The target is a bacterial polymerase nucleotidyl transferase domain-containing protein.

Target sequence: MIMLIEKNKTHLEELCKKYHVQKLELFGSAVTNNFDPANSDLDFLVQFQPLNQGELFAFYFDFLNDLRSLFGLKIDLITLESVNNPHLKIAIAPQRKTLYAA

Starting nanobody, numbered sequentially along the chain: QVKLEESGGGLVQAGGSLRLSCAASERISRDYYDAWFRQAPGAEREFVAVISWSEGDTYYADSVKGRFTISRDNAKVTVYLQMNNLKREDTAVYFCAVLIPYEYGGIFSFKEYWGQGTQVTVSS

Every structure and binding outcome here is a computational prediction, not a measurement.

The first trial is G105L, in the binder's CDR3, and predicted binding holds. Leucine adds a hydrophobic side chain where glycine has none, but neither version docks convincingly, so there are no contacts to compare. The starting design remains the reference, the best design so far.

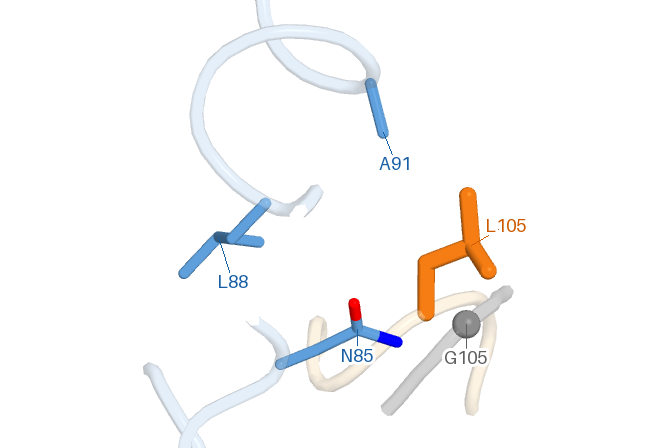
G105L near target N85, L88 and A91, with the old residue in gray, the new one in orange and target residues in blue. Each close-up shows one of several predicted models, with close polar atoms joined by dashes; only those that persist from model to model count as bonds in the text.

There is reason to expect that I107L, F110I and E112T, together in CDR3, make binding weaker. The model still cannot place the binder reliably, so the cause is unclear, and the set is dropped.

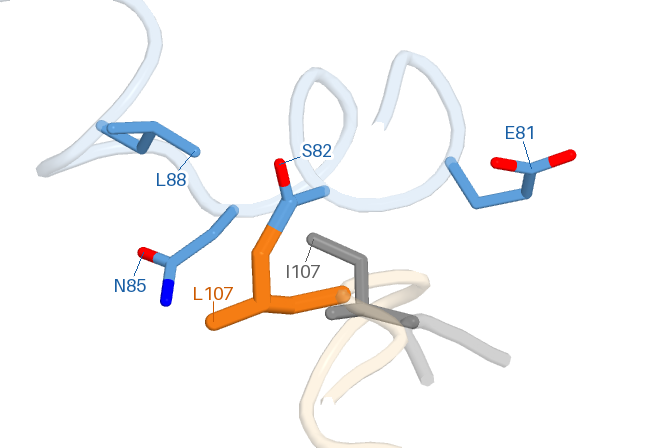
I107L near target E81, S82, N85 and L88, with the old binder laid onto the new pose.

Introduce I107L alone and you get an improvement in predicted binding. A credible pose emerges, with L107 against target I78 and I92. Leucine branches farther from the backbone than isoleucine, which may fit this hydrophobic patch better. The previous decline therefore probably comes from F110I, E112T or both. The I107L design becomes the reference.

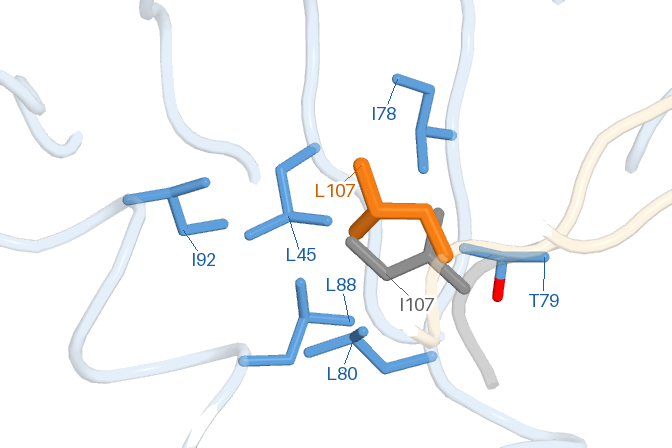
I107L among target L45, I78, T79, L80, L88 and I92.

With F110A in CDR3, predicted binding worsens sharply. The reference's F110 rests against an aromatic cluster formed by target F57, Y60 and F61. Alanine presumably cannot fill the space the ring leaves, and the pose becomes uncertain. F110 stays.

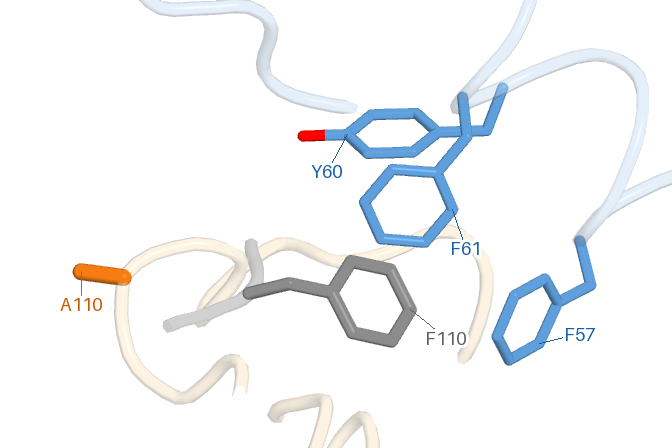
F110A beside target F57, Y60 and F61.

Expect V50I in CDR2, with L99M and S109F in CDR3, to make binding much weaker. In the reference, V50 touches target F57, L99 touches target F57 and F61, and S109 hydrogen-bonds to target Y60 and the L77 backbone. The variant has no dependable pose and is discarded. Crowding is plausible, but no single substitution can be blamed.

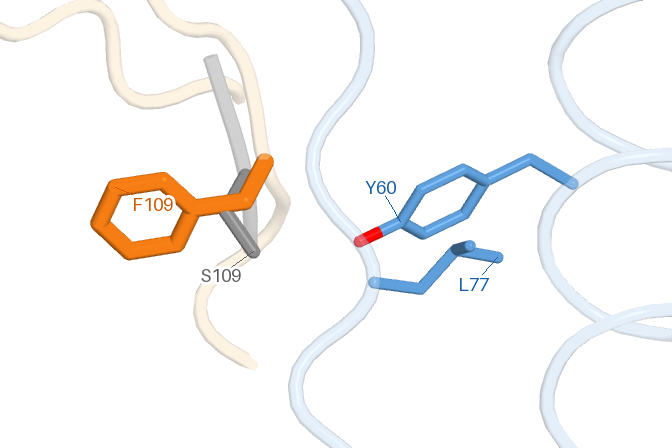
S109F beside target Y60 and L77.

Combine Y33R in CDR1 with L99F and G105L in CDR3, and predicted binding declines steeply. Beforehand, binder Y33 and L99 both lean on target F57, while binder G105 just grazes target L88. Afterward, docking is unreliable. A charge or a bulkier ring beside target F57 could be responsible, and the reference stands.

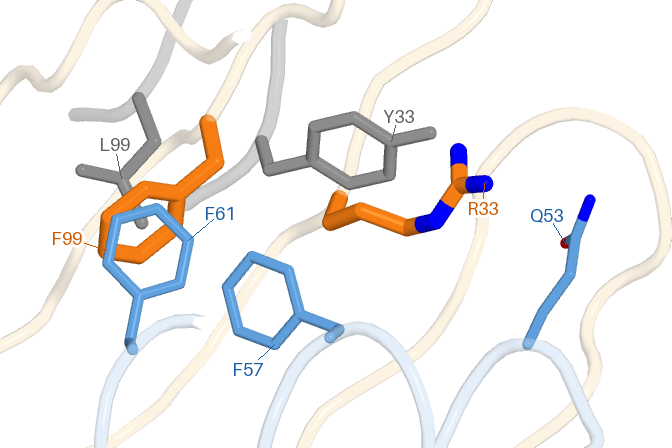
L99F and Y33R around target Q53, F57 and F61.

Next is S109Q in CDR3, where modelled binding holds. Serine's hydrogen bonds to target Y60 and the L77 backbone give way to glutamine lying against target I78. Either those bonds contribute little or the new contact compensates. The reference keeps serine.

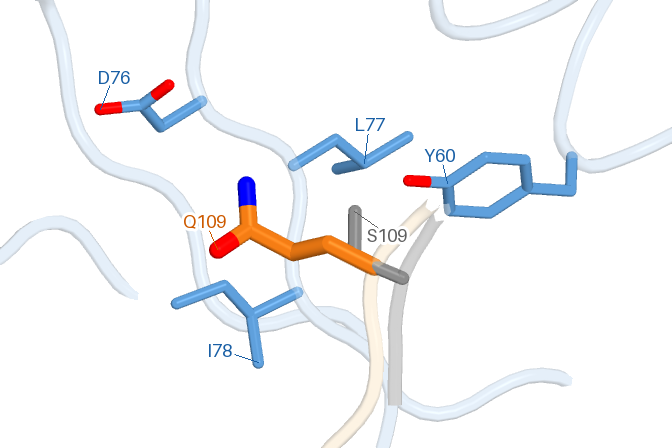
S109Q with target Y60, D76, L77 and I78.

F110W is expected to make binding neither stronger nor weaker. Tryptophan meets the same target F57, Y60 and F61, so the cluster seems to accept either aromatic. Meanwhile, binder S109 loses its hydrogen bonds and binder F108 its packing against target T79, perhaps offsetting any gain from the larger ring. The reference is unchanged.

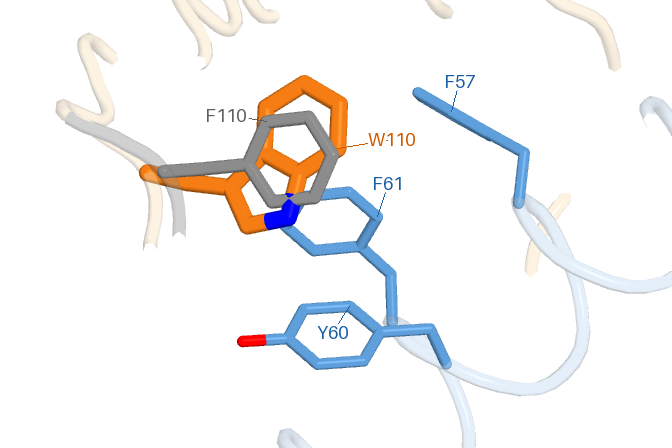
F110W beside target F57, Y60 and F61.

Introduce Y59N in CDR2 and what you get is a decline in predicted binding. The tyrosine lies against target G54 and E55, at the start of the helix carrying the aromatic cluster. With asparagine the binder is no longer placed reliably, perhaps because a short polar side chain cannot cover that surface as the ring does. Y59 is kept.

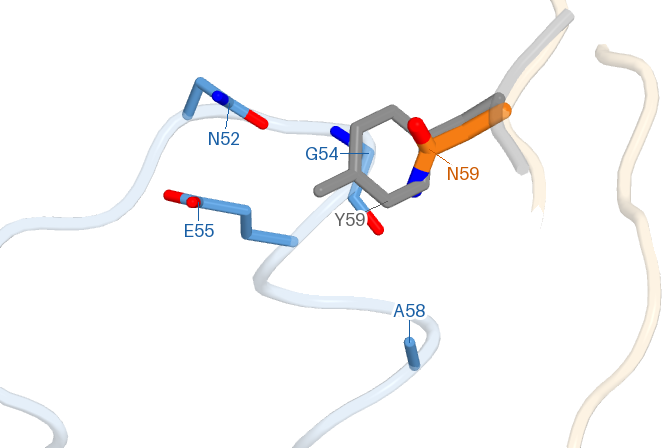
Y59N near target N52, G54, E55 and A58.

Put G105H, F108S and F110W into CDR3 together and predicted binding improves. H105 reaches target I92, where glycine only brushed target L88. S108 gives up phenylalanine's packing against target T79 and S82, keeps the backbone pairing with T79, and adds hydrogen bonding to T79 and E81, polar target residues that may suit serine. W110 occupies the aromatic cluster. Elsewhere, binder R45 meets target N65, and binder S109 loses its bond to target Y60. The credit cannot be divided, and all three substitutions enter the reference.

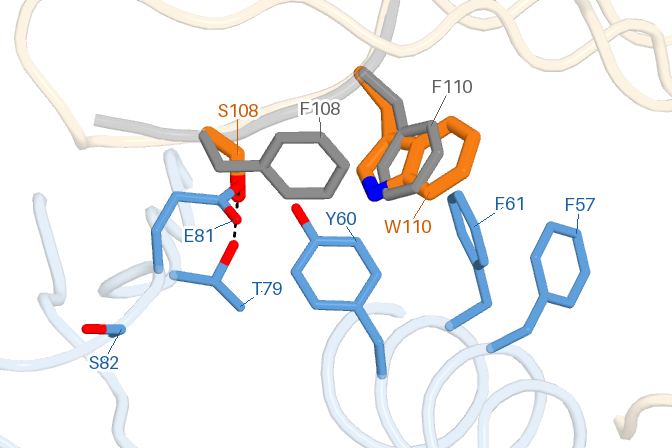
F108S and F110W with target F57, Y60, F61, T79, E81 and S82.

There is reason to expect that P101K, in CDR3, makes binding much stronger. Proline has no lasting contact with the target, whereas lysine forms a salt bridge with target E81. That glutamate also lies near binder E103, so the positive charge may ease a repulsion as well as add an attraction. Binder H105 loses its contact with target I92, apparently an affordable price. The P101K design becomes the reference.

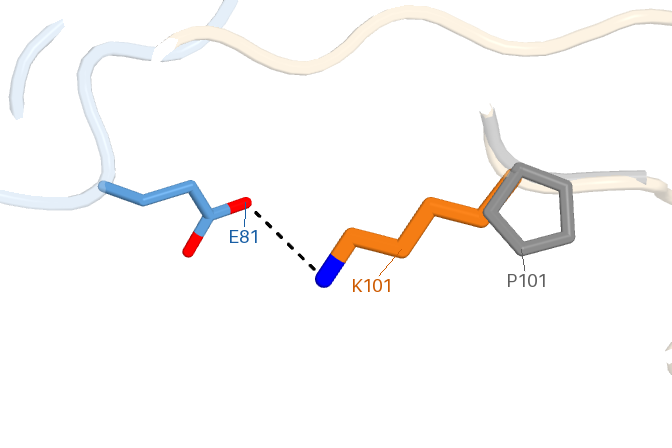
P101K beside target E81.

Introduce Y33E in CDR1, V50I in CDR2 and S108G in CDR3, and you get a large decline in predicted binding. In the reference, Y33 and V50 both press against target F57, while S108 pairs with the backbone of target T79 and hydrogen-bonds to target E81. The variant does not dock convincingly. A charge or extra bulk beside target F57 could hurt, as could a looser loop without serine's hydroxyl, but these effects cannot be separated. None of the three is kept.

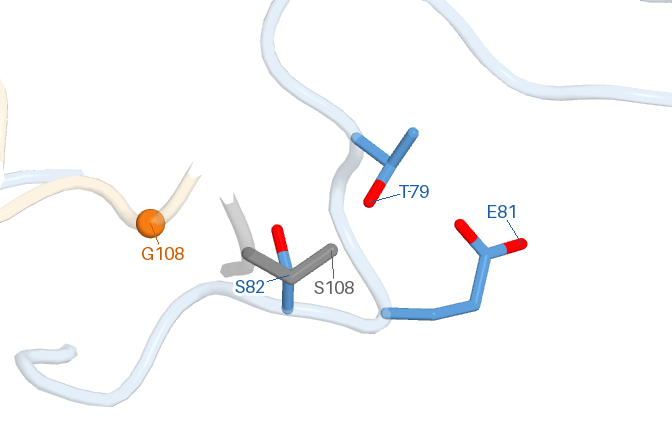
S108G near target T79, E81 and S82.

With D31N in CDR1, E55D in CDR2 and W110F in CDR3, modelled binding worsens sharply. Binder positions 31 and 55 make no consistent target contact before or after, and phenylalanine meets the same three aromatics as tryptophan. Binder A35 does lose its packing against target F57, but the contacts hardly explain so large a drop. Since the two rings at position 110 performed alike in an earlier background, W110F cannot simply be assumed to be the cause. The reference stands.

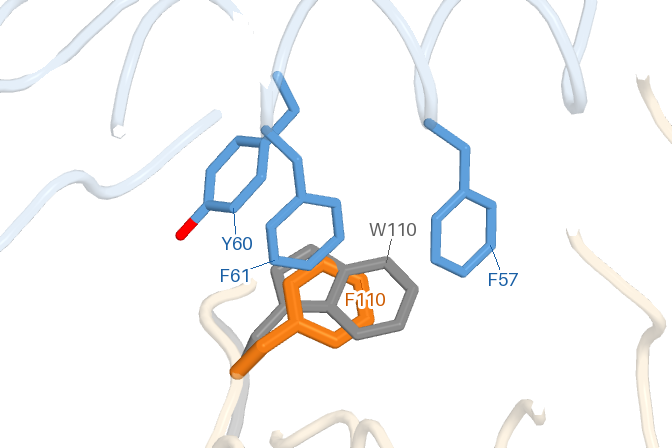
W110F beside target F57, Y60 and F61.

A35V, in CDR1, is expected to make binding much weaker. Alanine's methyl group sits against target F57, and with valine the pose becomes unreliable. The likely reading is that the ring fits snugly here, leaving no room for a branched side chain. A35 stays.

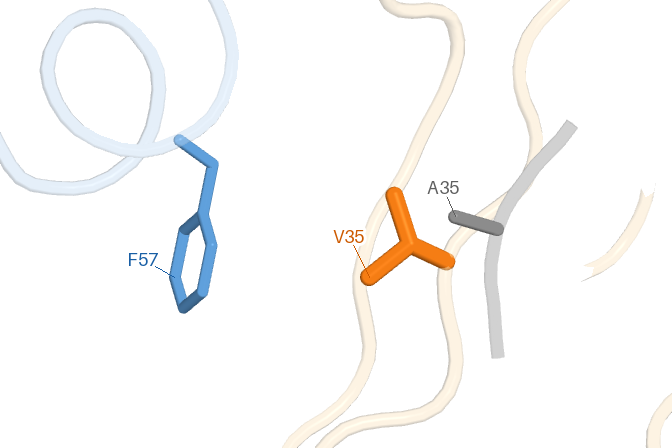
A35V beside target F57.

Make the CDR3 substitution E103S and you get no real shift in predicted binding. Glutamate puts a negative charge near target E81, while serine has no lasting target contact. Removing the like charge brings no evident gain, possibly because binder K101 already offsets it. The reference keeps E103.

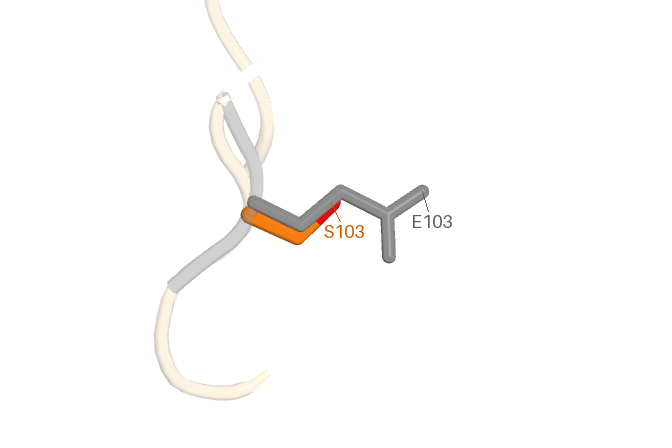
E103S, with no target residue close enough to be drawn.

With S29D in CDR1, predicted binding worsens. Neither serine nor aspartate contacts the target consistently, so the effect is presumably indirect. Binder A35 loses its contact with target F57, and binder Y59 trades target E55 for target Q53, which suggests a shift in how the binder sits on the helix. The substitution is dropped.

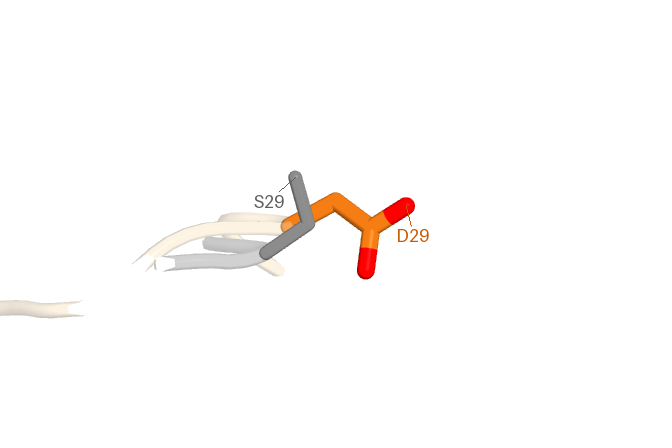
S29D, with no target residue near enough to be shown.

The best design overall carries P101K, G105H, I107L, F108S and F110W. It is predicted to bind far better than the starting nanobody, with moderate confidence in the modelled interface.

Final sequence: QVKLEESGGGLVQAGGSLRLSCAASERISRDYYDAWFRQAPGAEREFVAVISWSEGDTYYADSVKGRFTISRDNAKVTVYLQMNNLKREDTAVYFCAVLIKYEYHGLSSWKEYWGQGTQVTVSS

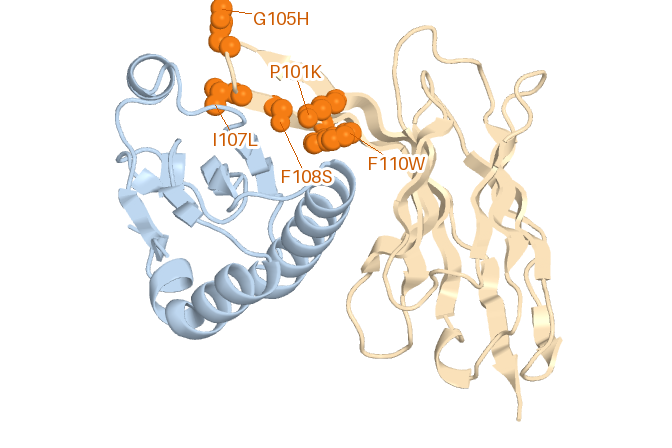
The whole final complex, with the target in pale blue, the binder in pale orange and the side chains that differ from the start as orange spheres.

The predictions favor a binder that fits closely around target F57, Y60 and F61. That calls for an aromatic at binder position 110, tryptophan in the best design, supported by binder Y33, A35, V50 and L99 and the framework's F37 and F47. Position 35 should stay small, and position 59 does better with tyrosine than asparagine over the start of the helix.

Along the target's I78 to E81 stretch, they favor a CDR3 that pairs backbone to backbone through G106 and S108, with leucine at 107 against target I78 and L80 and lysine at 101 for the salt bridge to target E81. Histidine at 105, which ends up against target L88, and serine at 108 fit this arrangement, though their benefit appears only in combination with W110.

The predictions argue against removing the ring at binder position 110 or 59, enlarging A35 to valine, or placing aspartate at 29. Adding charge or bulk around target F57 through binder positions 33, 50 and 99 also looks risky, although that evidence comes only from combined substitutions.